Researcher: What chemical problem does this site on the DUF86 domain-containing protein, from Bacteria candidate phyla, pose for a nanobody?

The target: MTSIDIIENKRSAIEKYLKILKTYKKYSQKIIKQNVTLKGAVERYLYLVIQSAIDLAEAVISFKNLRKPTEYRETFEILFEEHLIPNSLKEKLIKMTGFRNVVAHDYTKLDFAVVYNVLKNRLVDIQQFSVAIKKQFKL

The starting nanobody: EVQLVESGGGLVQPGGSLTLSCAASGFTFSSSIMAWYRQAPGKKRELVAYILPGDLDYYMKSVKGRFTISRDNAKNSVYLQMNSLRAEDTAVYYCAAVILANGLQYWGQGTLVTVSS

Co-folded model of the target and the binder:
């Protein structure tokens, strides 16, 4: 599998999870919050789409032989340094790594209003990242 | 009409194994979240496991490593493989589906699993 194929595979995973999450975006906060299975699925897919964005950033860093990140947020800092994404998108993606870390460590202490806001309002940031990489590598 | 029909319950000895099946109809199965719940006598119904459309699964702590949820989209069926069964696993087991179209959860009738020597 070539390095370009790896980048497209990681981007494809983002698109898959975004498609699923956009359908769940239609549900009210009450519907999701009241159903433990649906709430769990939404939280899991949010985790997965953000992790896939990190994985895509790491694949790009490896393909371009850039400096190696020491933590997840640094992956997006490196892409900004290399003029692959704008500062505004970098800032938004870094906040998403913070959200992903909270979801990974303790679901029970996460305010569901925060989860719902990410679902409703922040998926576009990940979509913009996927599109930026698509353009960069002519995919 | 949404239908979920469980089967495979019965009496089994501690340490034994059992496979539950749930046949689904009346909705797009491949895009749904499928789940197993259980309700022991005198207790609230609790989530045991769920499986996402992409075959990613989740298990409650007490069954992780012993139970395996799986789905077969061609047969519109979800399964629960239960190994190393314990008396505390005795319950009525319910199949459930969260349907993508409306986000609502639907229930099967339940199948009884009794773990006793």
């Amino acid at each position: 599998m070539t390095s370009i194929d790896i980048i497209e595979n990681k981007r494809s995973a983002i698109e898959k999870y975004l498609k699923i999450l956009k359908t769940y975006k239609k549900y009210s906060q009450k519907i999701i919050k009241q159903n433990v299975t649906l709430k769990g699925a939404v939280e899991r897919y949010l985790y997965l789409v953000i992790q896939s964005a990190i994985d895509l950033a790491e694949a790009v860093i490896s393909f371009k032989n850039l400096r190696k990140p020491t933590e997840y947020r640094e992956t997006f800092e490196i892409l900004f340094e290399e003029h692959l994404i704008p500062n505004s998108l970098k800032e938004k993606l870094i906040k998403m790594t913070g959200f992903r870390n909270v979801v990974a460590h303790d679901y029970t202490k996460l305010d569901f209003a925060v989860v719902y806001n990410v679902l409703k309002n922040r998926l576009v940031d990940i979509q913009q990242f996927s599109v930026a990489i698509k353009k960069q590598f002519k995919l | 009409e949404v239908q979920l029909v469980e089967s495979g319950g019965g009496l089994v000895q501690p340490g034994g194994s059992l496979t539950l099946s749930c046949a689904a109809s009346g909705f797009t199965f491949s895009s749904s979240i499928m789940a197993w719940y259980r309700q022991a006598p005198g207790k609230k119904r609790e989530l045991v496991a769920y499986i996402l459309p992409g075959d990613l699964d989740y298990y409650m702590k007490s069954v992780k490593g012993r139970f395996t949820i799986s789905r077969d989209n061609a047969k519109n069926s979800v399964y629960l493989q239960m190994n190393s069964l314990r008396a505390e696993d005795t319950a009525v087991y319910y199949c459930a589906a969260v349907i993508l179209a409306n986000g609502l959860q639907y229930w099967g009738q339940g199948t009884l699993v009794t773990v006793s020597s």

Modeller: The nanobody must fit a mostly helical surface that mixes tyrosines and aliphatic side chains with polar groups, covering the greasy parts while satisfying the polar ones. All structures and binding outcomes here are computed, not measured. Numbering is sequential along each chain rather than by an antibody scheme.

Researcher: Is Y50W, in CDR2, expected to increase affinity?

Modeller: No, a large decrease is expected. Y50 rests against target T37 and G40 and hydrogen-bonds to the latter's backbone. The mutant has no reliable pose, perhaps because tryptophan is too bulky here.

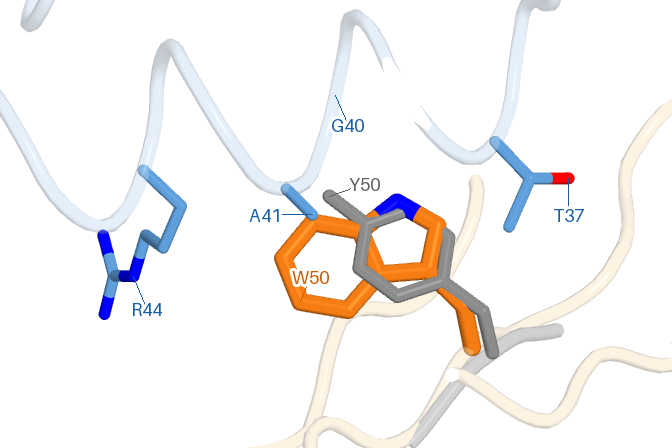
Y50W beside target T37, G40, A41 and R44, with the old side chain gray, the new one orange and target residues blue. Here and below, any dashes link polar atoms that lie close in one sampled model; the text goes by what most predictions agree on, which may be fewer bonds.

Researcher: Would ordering A35F give me a better binder?

Modeller: No, it is predicted to be much worse. A35, in CDR1, only grazes target T37. With phenylalanine the complex becomes uncertain, suggesting too little room for a ring.

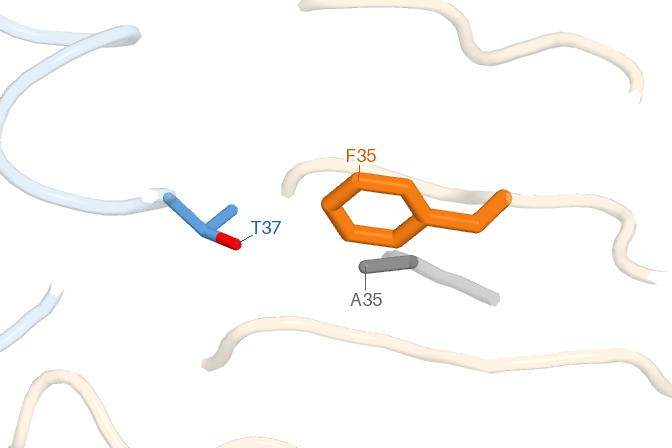
A35F beside target T37.

Researcher: Should I worry that P53E/V98S/L100Y/G103V might wreck binding?

Modeller: Yes, predicted binding worsens sharply. P53, in CDR2, brushes target Y45. In CDR3, V98 covers target T37 and L38, L100 covers target T23 and Y24, and the L100 and G103 backbones hydrogen-bond to target Y27. The mutant cannot be placed confidently, and no single substitution can be blamed.

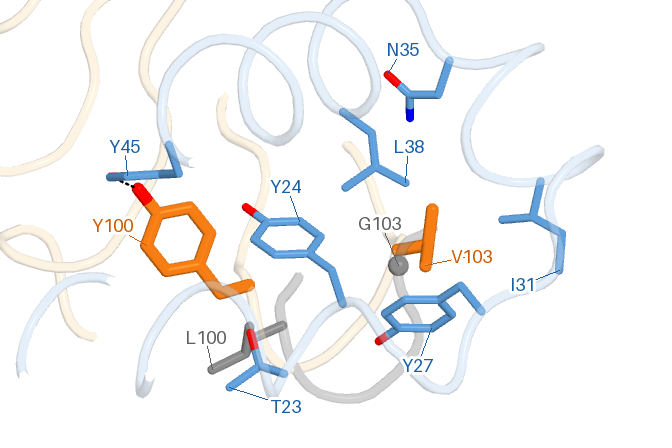
L100Y and G103V with target residues including T23, Y24 and Y27.

Researcher: Should N102H/Q105L, in CDR3, raise affinity?

Modeller: No, a steep fall is expected. N102 skims target Y27, while Q105 lies against target N35 and hydrogen-bonds to it. Leucine's side chain cannot make that bond, which may contribute, but there is no dependable mutant pose to check.

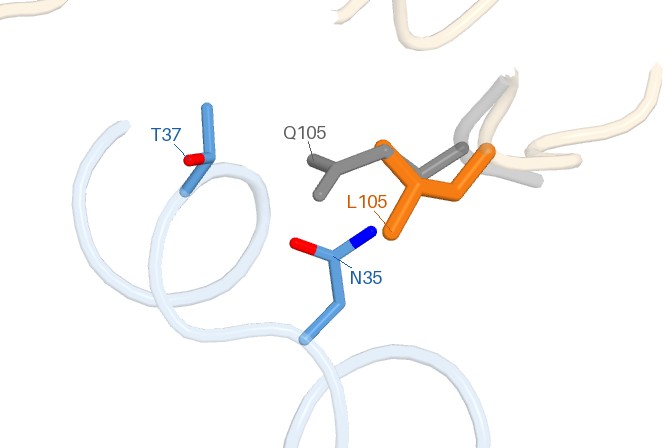
Q105L laid onto the earlier design's pose, beside target N35 and T37.

Researcher: Would V98L/G103S be a better binder to order?

Modeller: No, a far worse one is predicted. V98 sits against target T37 and L38, and G103's backbone bonds to target Y27. The mutant finds no convincing arrangement. Both substitutions add bulk, so either might crowd CDR3.

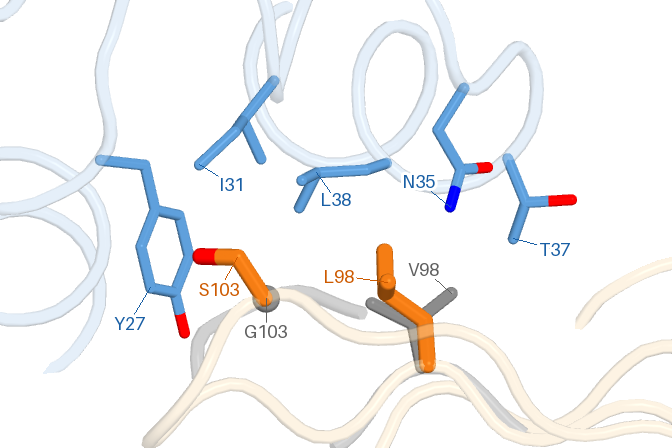
G103S and V98L laid onto the earlier design's pose, near target Y27, T37 and L38.

Researcher: Could L52M/G54T/L56W/L100W ruin binding?

Modeller: Yes, modelled binding is far weaker. L52 nestles against target A41, R44 and Y45, and L100 against target T23 and Y24, while G54 and L56 lightly touch target Y45 and L48 respectively. The mutant's placement is unresolved, as is the cause. The starting design remains the current lead.

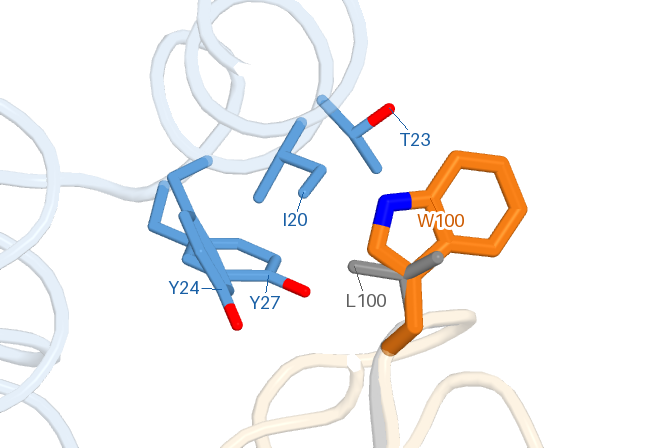
L100W laid onto the earlier design's pose, near target I20, T23, Y24 and Y27.

Researcher: Is S31N/A101V expected to increase affinity?

Modeller: Yes, a large increase is expected, making this the current lead. Position 31, in CDR1, has no lasting target contact either way. In CDR3, A101 grazes target Y27, and valine also reaches target K26. The P53 and L100 backbones gain hydrogen bonds to target Y45 and K26 respectively, while G103 loses its bond to target Y27. The loops may be settling differently.

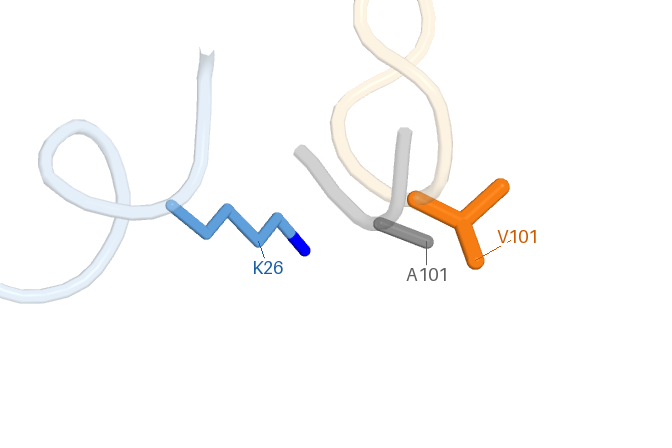
A101V beside target K26.

Researcher: Would ordering P53R improve on that?

Modeller: No, it is predicted to bind much worse. P53's backbone now bonds to target Y45, whereas the arginine mutant has no trustworthy pose. Proline's rigidity may support CDR2 in this particular sequence.

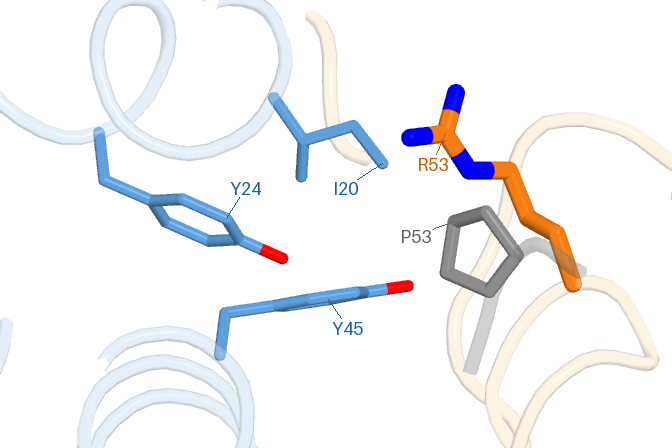
P53R near target I20, Y24 and Y45.

Researcher: I'm worried about Y50V/Y58F, in CDR2. Should I be?

Modeller: Yes, binding is predicted to worsen. Valine keeps Y50's contact with target T37, and position 58 goes from brushing target Y107 to lying against target G40, A41 and R44. Framework Y37 gains a hydrogen bond to target T37, but Q105 loses its bond to target N35, and I33 and L47 lose some packing. The phenylalanine may only partly compensate for the ring removed at 50.

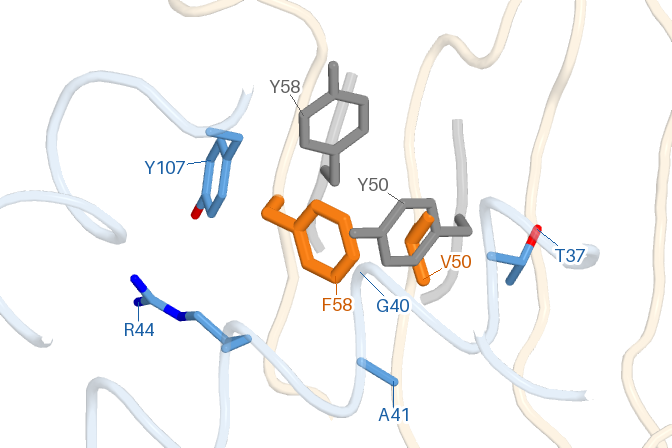
Y58F and Y50V with target T37, G40, A41, R44 and Y107.

Researcher: Is higher affinity expected from L52V?

Modeller: No, much lower affinity is expected. Leucine spans target A41, R44 and Y45, and valine keeps only the last. L56 picks up target L48, but I33 loses target A41. Leucine's extra reach appears important.

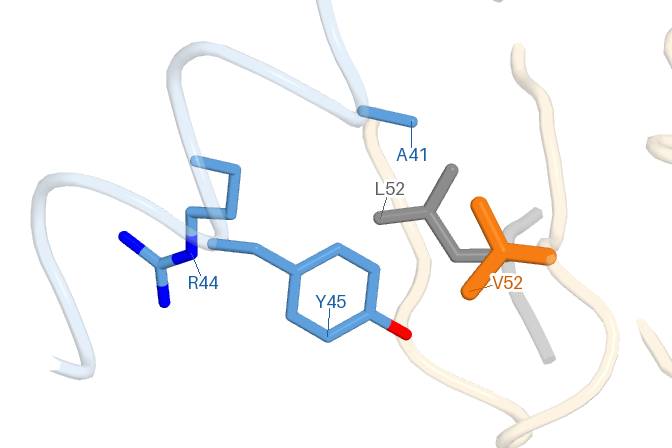
L52V beside target A41, R44 and Y45.

Researcher: Would I get a better binder with I33Y/V98Y?

Modeller: No, the prediction is far worse. I33, in CDR1, fits against target T37, L38 and A41, while V98 now only skims target N35 and T37. No credible pose emerges, possibly because one or both rings overfill the space.

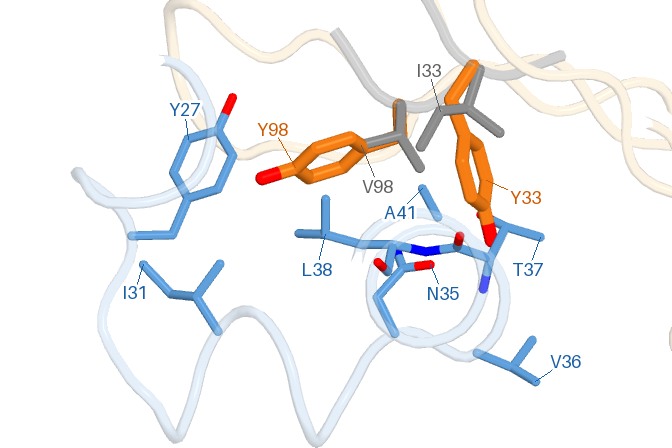
I33Y and V98Y laid onto the earlier design's pose, near target N35, T37, L38 and A41.

Researcher: Is P53L/I99P/L100F/Q105L a danger to binding?

Modeller: Yes, a severe loss is predicted. In the current lead, P53, L100 and Q105 all hydrogen-bond to the target, and I99 brushes target Y27. Proline could distort CDR3 and leucine cannot keep Q105's bond, but without a reliable mutant pose these remain guesses.

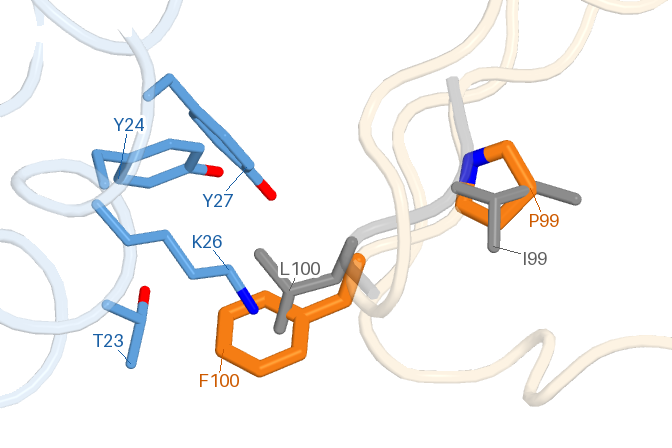
L100F and I99P laid onto the earlier design's pose, near target T23, Y24, K26 and Y27.

Researcher: Should the reversion V101A increase affinity?

Modeller: No, a large decrease is expected. Both residues merely graze target K26 and Y27, so contacts do not explain it. It does indicate that S31N alone cannot deliver the earlier gain.

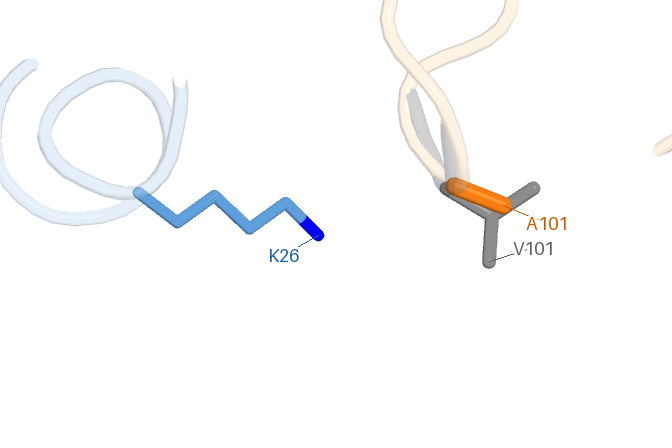
V101A beside target K26.

Researcher: Would ordering L100F alone get me something better?

Modeller: No, an equivalent binder is predicted, so the current lead stays. Phenylalanine keeps the backbone bonds to target K26 and Y27, and its packing moves from target T23 and Y24 to T23 and K26. Q105 loses its bond to target N35. A ring seems tolerated here without benefit.

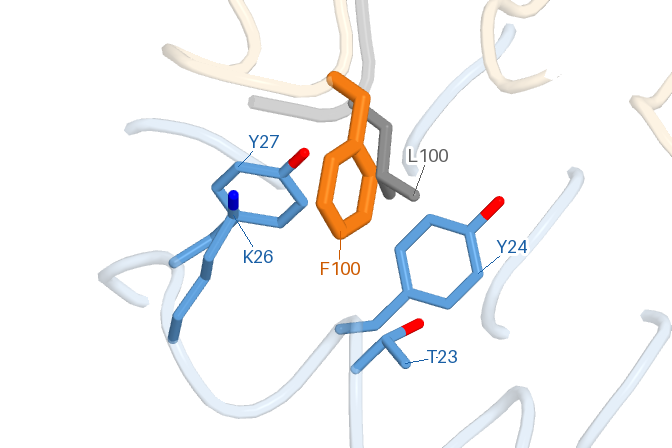
L100F with target T23, Y24, K26 and Y27.

Researcher: Should I fear that G54D will damage binding?

Modeller: No, it is predicted to enhance binding and becomes the current lead. Glycine has no persistent contact, whereas aspartate presses against target Y45 and hydrogen-bonds to it, while P53's backbone bond to that residue disappears. A carboxylate is a good partner for a tyrosine hydroxyl, which plausibly explains the gain.

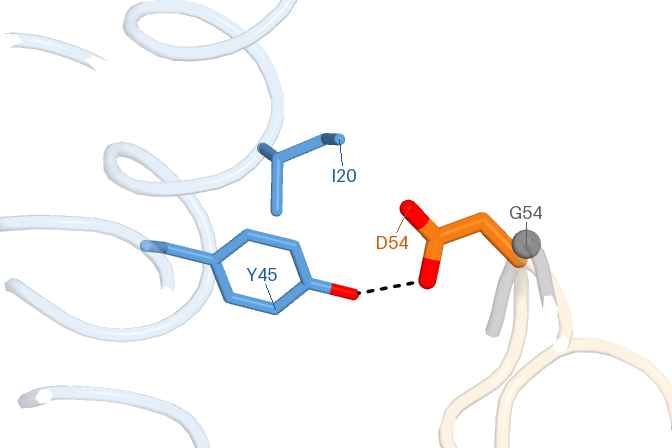
G54D near target I20 and Y45.

Researcher: Is L56Q/N102W expected to raise affinity?

Modeller: No, essentially no change is expected, and neither substitution is kept. Position 56 trades packing against target R44 for a hydrogen bond, while D57's backbone loses its bond to that arginine, so the effects may cancel. W102, like the asparagine, just skims target Y27.

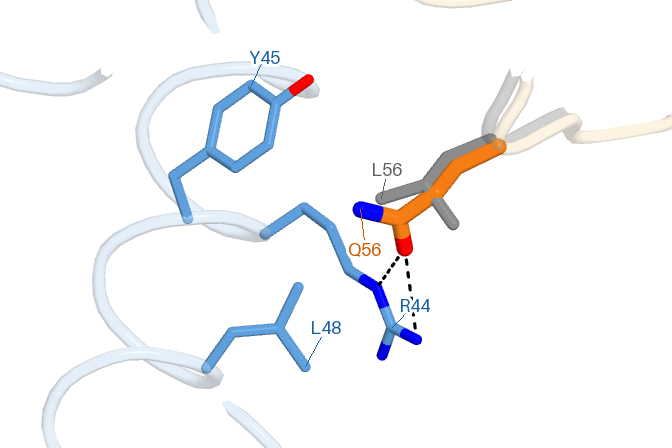
L56Q near target R44, Y45 and L48.

Researcher: Would ordering P53K/D57T/I99L/V101A give me a better binder?

Modeller: Yes, a better one is predicted, and it becomes the current lead. Positions 53, 99 and 101 touch the target only lightly before and after, and T57 lacks D57's backbone bond to target R44. Elsewhere, I33 swaps target L38 for Y24, and the nanobody's Y37 and Y50 gain hydrogen bonds to target T37 and the G40 backbone respectively. L47 loses target T37, and L100 its bond to target K26. No substitution earns individual credit. Since V101A and P53R each fare badly alone, those positions seem to depend on the surrounding sequence.

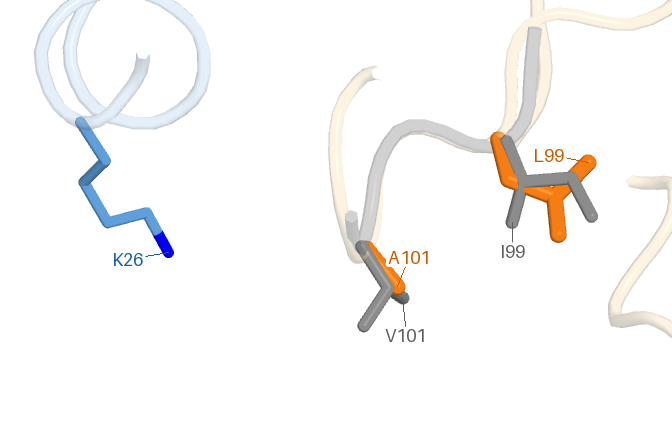
V101A and I99L with target K26.

Researcher: Need I worry about N102M?

Modeller: Yes, predicted binding falls steeply, so it is dropped. Both side chains only brush target Y27, and L100 even regains its backbone bond to target K26. The contacts leave this loss unexplained.

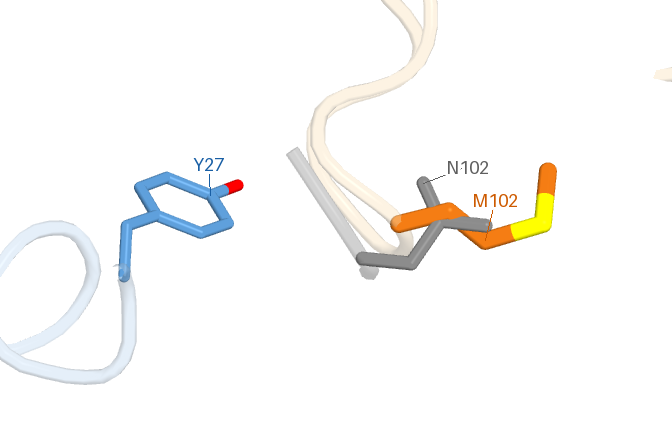
N102M beside target Y27.

Researcher: Which design is best overall?

Modeller: The one carrying S31N/P53K/G54D/D57T/I99L, with position 101 back to alanine. It is predicted to bind far better than the start, with a confidently modelled interface.

Its sequence: EVQLVESGGGLVQPGGSLTLSCAASGFTFSNSIMAWYRQAPGKKRELVAYILKDDLTYYMKSVKGRFTISRDNAKNSVYLQMNSLRAEDTAVYYCAAVLLANGLQYWGQGTLVTVSS

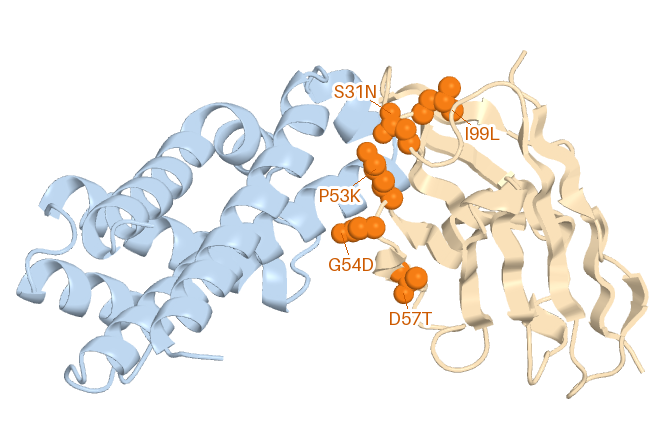
The whole final complex, with the target pale blue, the nanobody pale orange and side chains that differ from the start as orange spheres.

Researcher: What does this target want from a binder?

Modeller: The predictions favor medium-sized hydrophobic side chains against its helices: I33 on target Y24 and T37, framework L47 on target V36, L52 on target A41 and Y45, V98 on target T37, and L100 on target Y24. Position 100 also accepts phenylalanine. They favor hydrogen-bond partners alongside: the nanobody's Y37 for target T37, Y50 for the target G40 backbone, Q105 for target N35, L100's backbone for target Y27, and aspartate at 54 for target Y45.

They disfavor shortening L52, tryptophan at 50, phenylalanine at 35 and methionine at 102, as well as the combinations that enlarge V98 or put leucine at 105. At the lightly touching positions 53 and 101, the favored side chain appears to depend on the rest of the loops, so those are best judged in combination.